# Side-chain swaps in a minibinder against an actinomycete decarboxylase

The target was 2-oxo-4-hydroxy-4-carboxy-5-ureidoimidazoline decarboxylase from Actinomycetes: MGLEGFNAVDAGSARGELLTCCDVPWWADRLVEGRPYPDLAALLDAADEALGELTDADVDRALDAHPRIGDRATGQSATEQGAVRRDTKTLAALAEVNRRYEKRFDRVFLICATGLGADEILAAAERRLGNDDAGERAVVRDELRKIALLRLRKVVGG

The starting minibinder, 91 residues long, was: MSERLRELLEDMEILLEFMERVQRRGLSGPRFDRIYEALRRVYEEVRRDGSSSPERERERIRALEAALVVLQRYFAGMDPEELAQLFFGAQ

Computed backbone of the complex, before any changes:
């Protein structure tokens, strides 16, 4: 829906759309309460400001959100869209770095992959494995922020 | 066993263990699970085979290569958002 639609739709529907961007109820509620927004930039600024207030528990909640994976019909979209190569060696390398990350930090490996190739993602993961917990928490917040704003652009900017 | 066979077994093991972690988190569905189980059976059959004949080794290599192609195509066909959630933790 466009911005005008977002501003006008019932609060429950607007909230539902925002939760798809970042599954943190108070964040979504604050943005609903801030309607109407004069333009997309104002909405994104309000969203970003509120993302800066997420607690560690809020971040953990956002990381735990899930739809089921792998049950959708296969198609050409993944092979046509990715900057990330999907050959066996690349997928195995990504899987292995995910395993190491989850073992070290007890969280899923989160990265905003837009514009990144597999080598860049693997290098980022290797670098981040060297962070202490507080430093890595800060990186996770920044990645979540970038993902949420990209998703919000898609939902409202469309 | 040859270096090629060893490499294929290692790649298969890494990817199957990754799929198992997805299953344990409750993120997988029936198609994912069927792909996993079919490929796990191929992996286990080849791993347990102690054959030394060159013909049997080539057959094992071909079986693992075919299985990895199936697995790769399954991942390659995923919706980009699903793939990102699977490997990059995105929501």
């Amino acid at each position: 829906m466009g911005l005008e639609g977002f501003n006008a739709v019932d609060a429950g529907s607007a909230r539902g759309e925002l939760l798809t961007c970042c599954d943190v109820p108070w964040w979504a509620d604050r943005l609903v309460e801030g309607r109407p927004y004069p333009d997309l930039a104002a909405l994104l600024d309000a969203a970003d400001e509120a993302l800066g207030e997420l607690t560690d528990a809020d971040v953990d909640r956002a990381l735990d959100a899930h739809p089921r994976i792998g049950d959708r019909a296969t198609g050409q979209s993944a092979t046509e869209q990715g900057a990330v190569r999907r050959d066996t060696k690349t997928l195995a390398a990504l899987a292995e770095v995910n395993r190491r990350y989850e073992k070290r930090f007890d969280r899923v490996f989160l990265i905003c992959a837009t514009g990144l190739g597999a080598d860049e993602i693997l290098a980022a993961a290797e670098r981040r494995l060297g962070n202490d917990d507080a430093g890595e928490r800060a990186v996770v917040r920044d990645e979540l922020r970038k993902i949420a704003l990209l998703r919000l652009r898609k939902v409202v900017g469309g | 066993m040859s270096e090629r066979l060893r490499e294929l077994l290692e790649d298969m093991e890494i990817l199957l263990e990754f799929m198992e972690r997805v299953q344990r988190r409750g993120l997988s569905g029936p198609r994912f699970d069927r792909i996993y189980e079919a490929l796990r059976r191929v992996y286990e059959e080849v791993r347990r085979d102690g054959s030394s004949s060159p013909e049997r080794e080539r057959e094992r290599i071909r079986a693992l290569e075919a299985a990895l192609v199936v697995l790769q195509r399954y991942f390659a066909g995923m919706d980009p958002e699903e793939l990102a959630q699977l490997f990059f933790g995105a929501q």

The site combined a target helix, running roughly from Thr88 to Glu102, with neighbouring loops around Ile69, Arg86 and Ile111. The binder laid its first helix along that target helix, while its third and fourth helices and its tail reached toward the loops.

Every structure and outcome here came from computation, with nothing measured at the bench. Each mutant was made from the best design so far, called the reference, and compared with it.

Mutant 1. Against the reference, the mutant with binder Glu7 to Asp tied on predicted affinity. Glu7, in the first helix, had no steady partner, whereas the shorter aspartate formed a salt bridge with target Lys89. Exposed charge pairs often earn little because water competes for both partners, which may have applied here. The swap was not kept.

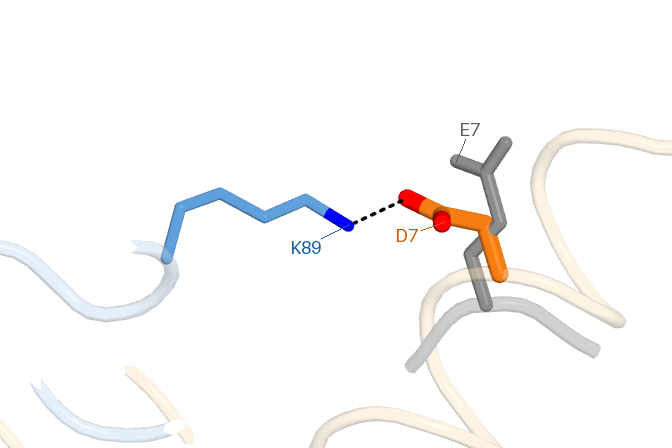
Binder Glu7 to Asp beside target Lys89, with the old side chain gray, the new one orange and the target blue. Only one of the repeated predictions is pictured each time, with dashes for its possible hydrogen bonds; the text counts only contacts that most of the models share.

Mutant 2. The predicted consequence of binder Ala76 to Ser, Pro80 to Ser and Gln85 to Trp was weakened binding. Ala76, in the third helix, had touched target Arg86. In the fourth, Pro80 had rested against target Ala78 and Gln81, and Gln85 against target Pro67. The mutant could not be placed reliably, so no single swap could be blamed, and all were dropped.

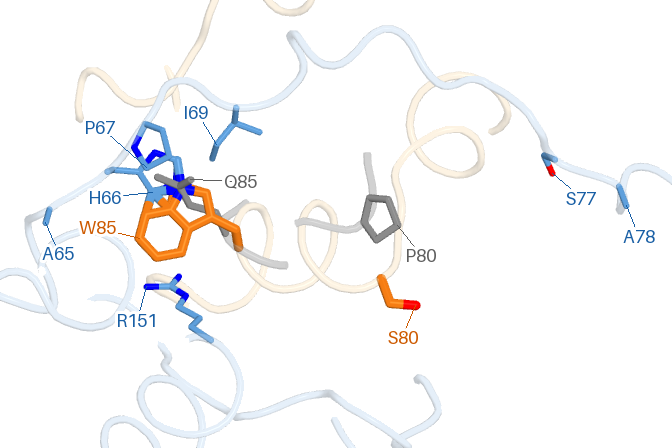
Binder Gln85 to Trp and Pro80 to Ser, with target residues including Pro67, Ile69 and Ala78.

Mutant 3. As for Leu15 to His, Phe32 to Trp and Asp79 to Asn, the binder was predicted to bind far worse. First-helix Leu15 had nestled against target Leu91 and Ala92, second-helix Phe32 had grazed the target's Ile69 loop, and Asp79, in a loop, had paired with target Arg72. Polar histidine may have suited that greasy patch on the target helix poorly, but no trustworthy complex emerged to confirm it. The reference stood.

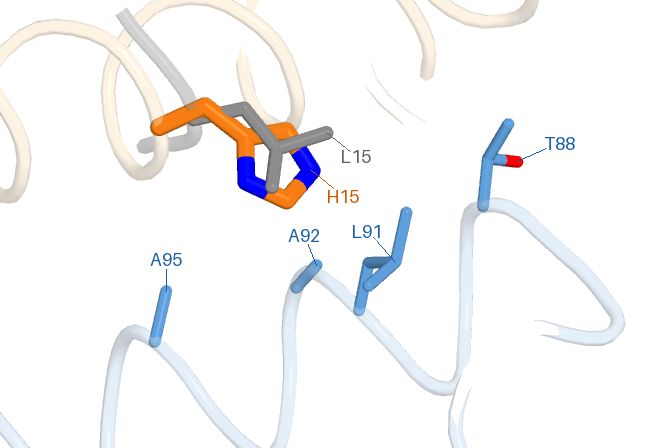
Binder Leu15 to His among target Thr88, Leu91, Ala92 and Ala95.

Mutant 4. Binder Asp79 to Ser drew level with the reference on computed affinity. Serine gave up the salt bridge to target Arg72 and only brushed that residue and Arg86. The bridge thus seemed dispensable, making its loss an unlikely explanation for the previous result. Asp79 stayed.

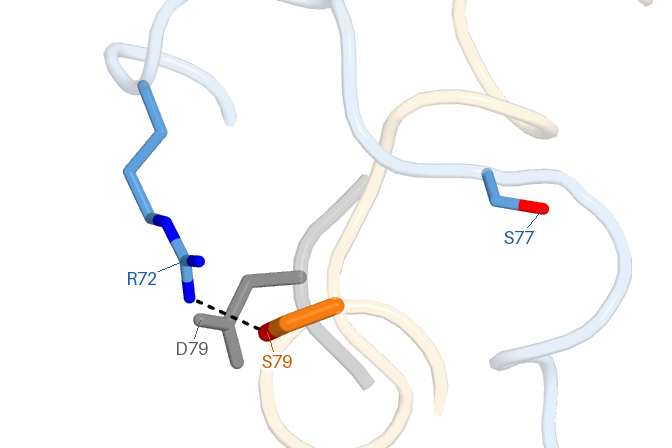
Binder Asp79 to Ser near target Arg72 and Ser77.

Mutant 5. Swapping binder Ala90 to Pro strengthened predicted binding. In the tail, alanine had skimmed target Leu110, Ile147 and Arg151, and proline extended those light touches to Leu63, Ala65 and His66. Binder Gln91 gained hydrogen bonds to the target backbone at Ile111 and Ala113, as did binder Gln85 at Pro67. Proline restricts backbone rotation, so it plausibly held the tail in a useful shape. This became the reference.

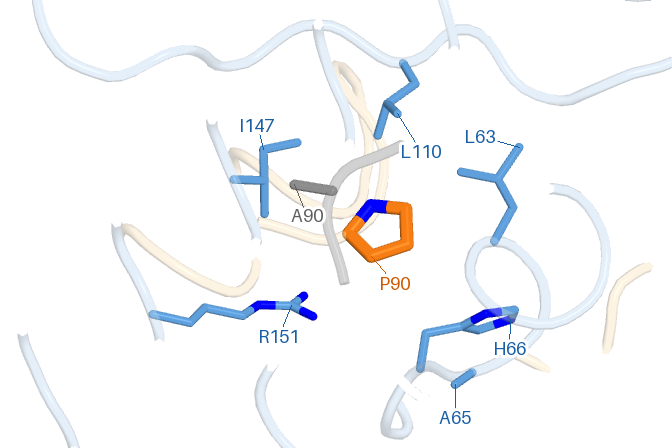
Binder Ala90 to Pro with target Leu63, Ala65, His66, Leu110, Ile147 and Arg151.

Mutant 6. With Ser28 to Asp, Gly29 to His and Gln85 to Arg, the binder ended up far worse in modelled binding. In the loop after the first helix, the backbone of Ser28 had bonded to target Arg68, and Gly29 had lain near target Ile69 and Asp71. Gln85 had held target Pro67 and Ile69. Losing a flexible glycine might have strained the loop, but the mutant's placement was too uncertain to tell. None was kept.

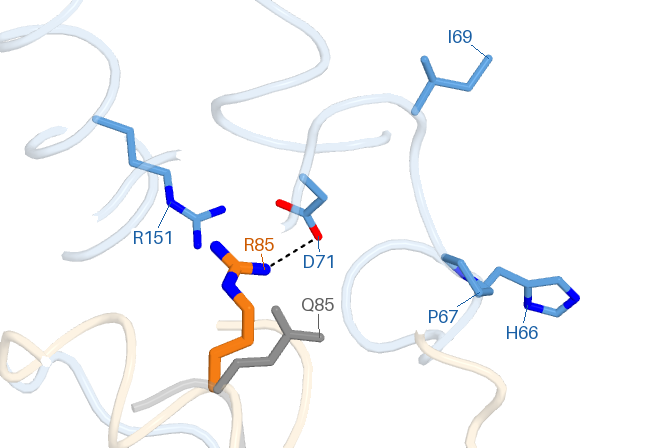
Binder Gln85 to Arg with target His66, Pro67, Ile69, Asp71 and Arg151.

Mutant 7. Against the reference, binder Leu83 to Ala tied on expected affinity. This fourth-helix leucine had leaned on target Arg86, and alanine made no lasting contact. Nearby packing shifted, with binder Phe87 reaching target Val84 and binder Gln72 replacing Phe75 against target Leu91, which perhaps compensated. The reference was unchanged.

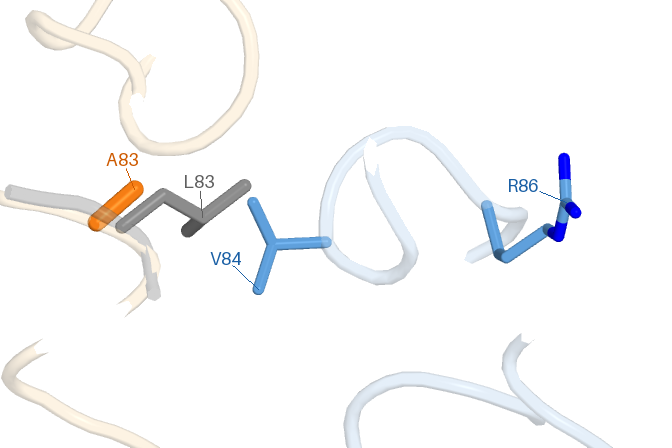
Binder Leu83 to Ala beside target Val84 and Arg86.

Mutant 8. The computed consequence of binder Phe87 to Tyr was greatly weakened binding. This fourth-helix ring had sat against target Leu91, Leu94 and Ala95, with its backbone bonded to target Asn98. With tyrosine, no convincing arrangement was found. The added hydroxyl probably lacked room or a polar partner in that hydrophobic patch, and Phe87 stayed.

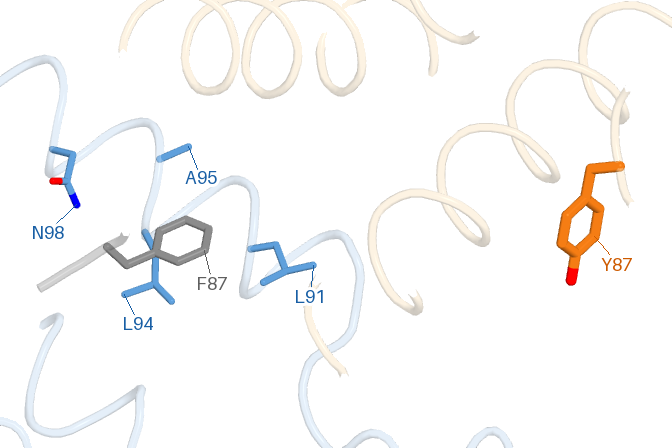
Binder Phe87 to Tyr, laid onto the earlier design's pose, with target Leu91, Leu94, Ala95 and Asn98.

Mutant 9. As for Gln72 to His, the binder was expected to bind far worse. From the third helix, glutamine had hydrogen-bonded to the backbone of target Arg86 and touched Asp87. The mutant had no dependable position on the target and was discarded. A stiffer, bulkier ring may have fitted badly where the target's loop turned into its helix.

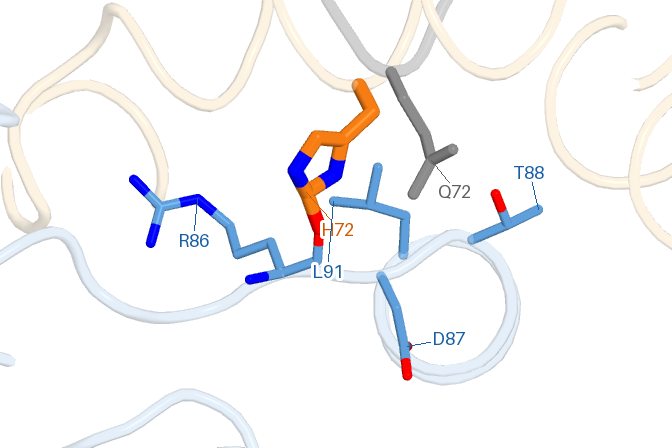
Binder Gln72 to His with target Arg86, Asp87, Thr88 and Leu91.

Mutant 10. Binder Gln72 to Glu beat the reference on predicted affinity. Glutamate lost the bond to target Arg86 but stayed against Asp87, and it hydrogen-bonded to both the backbone and side chain of target Thr88. A carboxylate suits the start of a helix, where backbone amides lack partners. Glutamate also kept glutamine's shape and reach, which could explain why it fared differently from histidine. The new reference carried Glu72 and Pro90.

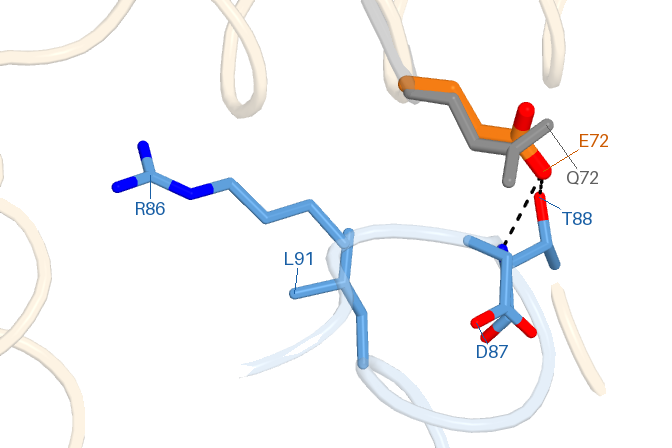
Binder Gln72 to Glu with target Arg86, Asp87, Thr88 and Leu91.

Mutant 11. Swapping binder Arg25 to Glu sharply weakened modelled binding. Arginine, late in the first helix, had lain against target Val108, whereas glutamate put a negative charge close to target Glu102. Binder Arg21 also lost its hold on target Ala95 and Arg99. Repulsion between the acids was the likely cause, and Arg25 was retained.

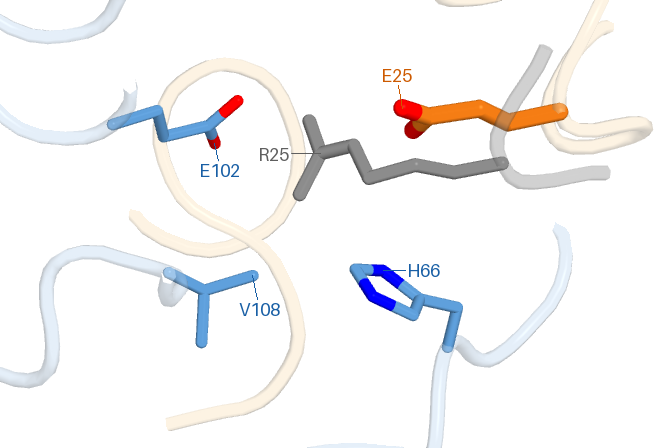
Binder Arg25 to Glu near target His66, Glu102 and Val108.

Mutant 12. With Val22 to Leu, Pro80 to Glu and Leu83 to Phe, the binder ended up binding better in the prediction. First-helix position 22 had no steady contact before or after, and position 80 only skirted the target. Where Leu83 had met just target Arg86, phenylalanine also reached Val84 and Leu91. That wider hydrophobic contact was a plausible contributor, although no mutant isolated it. All three swaps entered the reference.

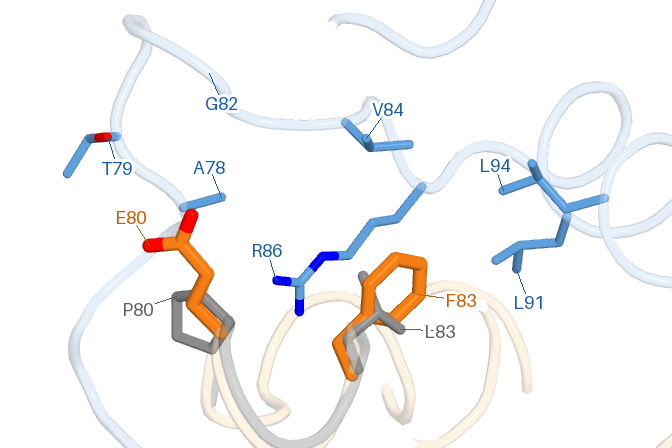
Binder Leu83 to Phe and Pro80 to Glu, with target residues including Thr79, Val84, Arg86 and Leu91.

Mutant 13. Against the reference, binder Ile14 to Ala, Phe18 to His and Met78 to Leu together lost heavily on computed affinity. Ile14 had covered target Ala92, Ala95 and Glu96, and Phe18 had met target Ala95 and Asn98. Met78, in a loop, had bonded through its backbone to target Arg86. Thinning the first helix's hydrophobic face may have hurt, though the new contacts could not be established. The swaps were dropped.

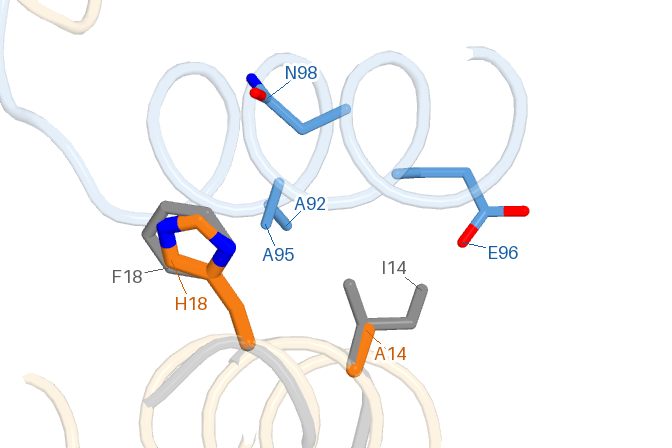
Binder Phe18 to His and Ile14 to Ala, laid onto the earlier design's pose, with target Ala92, Ala95, Glu96 and Asn98.

Mutant 14. On its own, binder Met78 to Leu preserved predicted binding. The hydrogen bond to target Arg86 survived, as made sense for a bond from the binder's backbone. This pointed to positions 14 and 18 as the likelier source of the preceding loss. Met78 stayed.

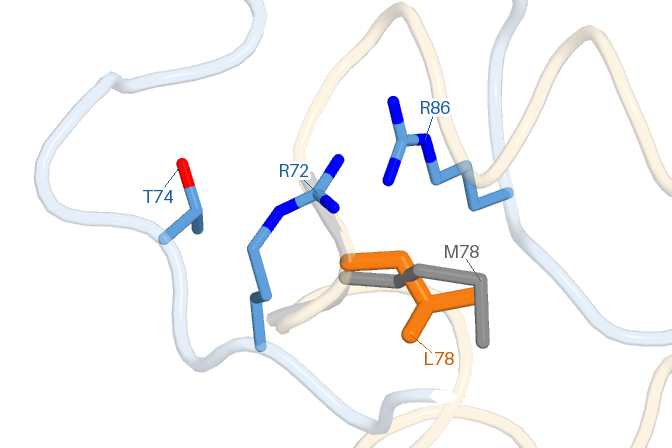
Binder Met78 to Leu with target Arg72, Thr74 and Arg86.

Mutant 15. As for Ile14 to Thr, the binder was computed to bind about as well as before. Threonine, branched like isoleucine, kept the contacts with target Ala92, Ala95 and Glu96. The position apparently tolerated a smaller, more polar residue, though that did not show alanine would serve. The swap was not adopted.

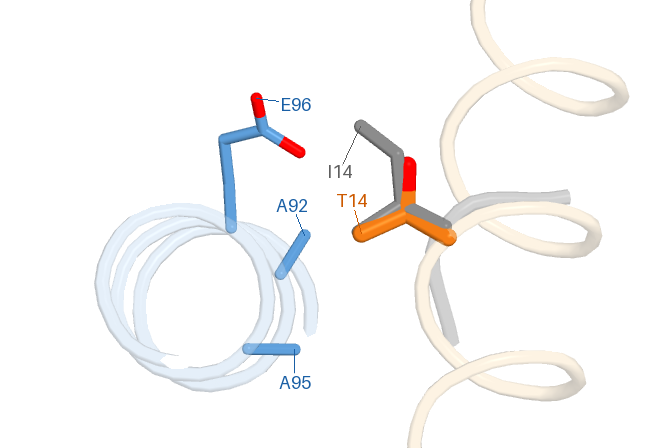
Binder Ile14 to Thr beside target Ala92, Ala95 and Glu96.

Mutant 16. The mutant with binder Glu82 to Phe, Phe87 to Ala and Gln91 to Arg fell far behind the reference on predicted affinity. Fourth-helix Glu82 had bonded to the target backbone at Gly70 and Asp71, and Gln91 at Ile111 and Ala113, while Phe87 had covered target Leu91 and Leu94. Polar anchors and a hydrophobic ring went together, and no reliable complex remained to apportion the loss. The reference stood.

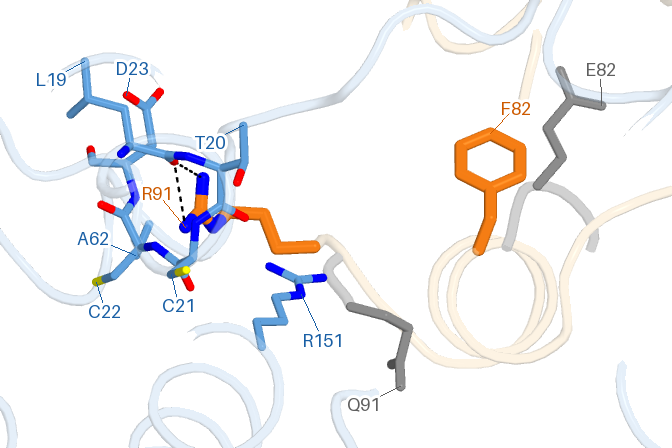
Binder Gln91 to Arg and Glu82 to Phe, with target residues including Cys21, Asp23, Ala62 and Arg151.

Mutant 17. The modelled consequence of binder Leu64 to Ser was preserved binding. Neither side chain at this third-helix position made steady contact with the target, which probably explained the indifference. Leu64 stayed.

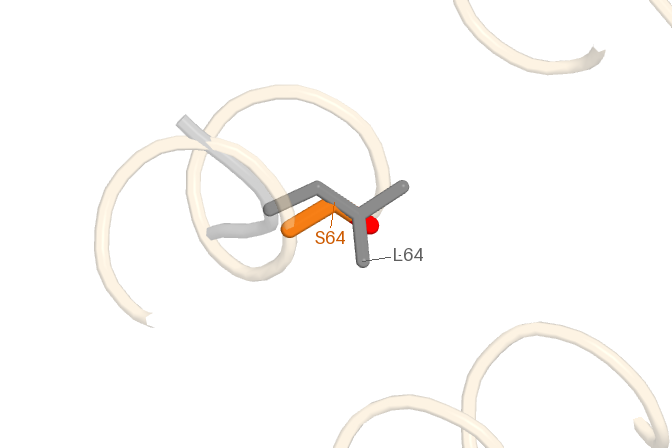
Binder Leu64 to Ser, with no target residue close enough to draw.

The best design overall was mutant 12, predicted to bind far better than the start. It carried Val22 to Leu, Gln72 to Glu, Pro80 to Glu, Leu83 to Phe and Ala90 to Pro.

Its sequence was: MSERLRELLEDMEILLEFMERLQRRGLSGPRFDRIYEALRRVYEEVRRDGSSSPERERERIRALEAALVVLERYFAGMDEEEFAQLFFGPQ

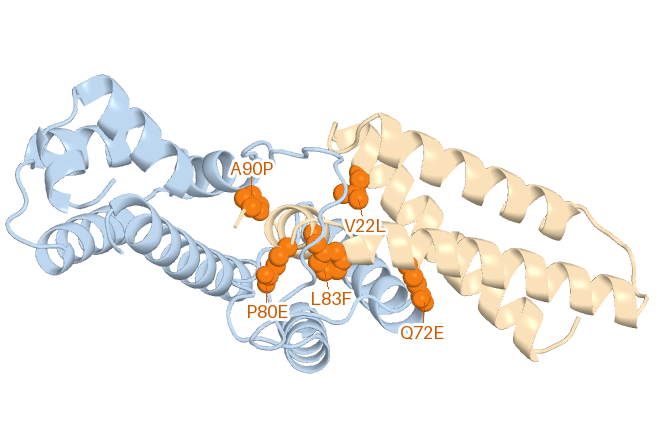
The final complex, with the target pale blue, the binder pale orange and side chains that differ from the start as orange spheres.

What, then, did this target want? The predictions favored hydrophobic cover for its helix and the adjoining loop, supplied by binder Leu15, Phe18, Phe83 and Phe87, with either isoleucine or threonine at position 14. Of the first four, only Phe87 was tested by a lone swap from that residue. Binder Phe88, never varied, sat among target Val84, Leu94, Ile111, Ala113 and Ile121.

Around that core, they favored glutamate at binder position 72 facing target Thr88, arginines at 21 and 25 near target Glu102, and proline at 90 in the tail. Binder Glu82 and Gln91 offered polar side chains to the backbone of the target's loops. Single swaps at binder positions 7, 64, 78 and 79 mattered little, even when they made or broke a salt bridge.

The predictions argued most clearly against tyrosine at binder position 87, histidine at 72 and glutamate at 25. More tentatively, because those swaps came in groups, they also argued against putting histidine in place of binder Leu15 or Phe18.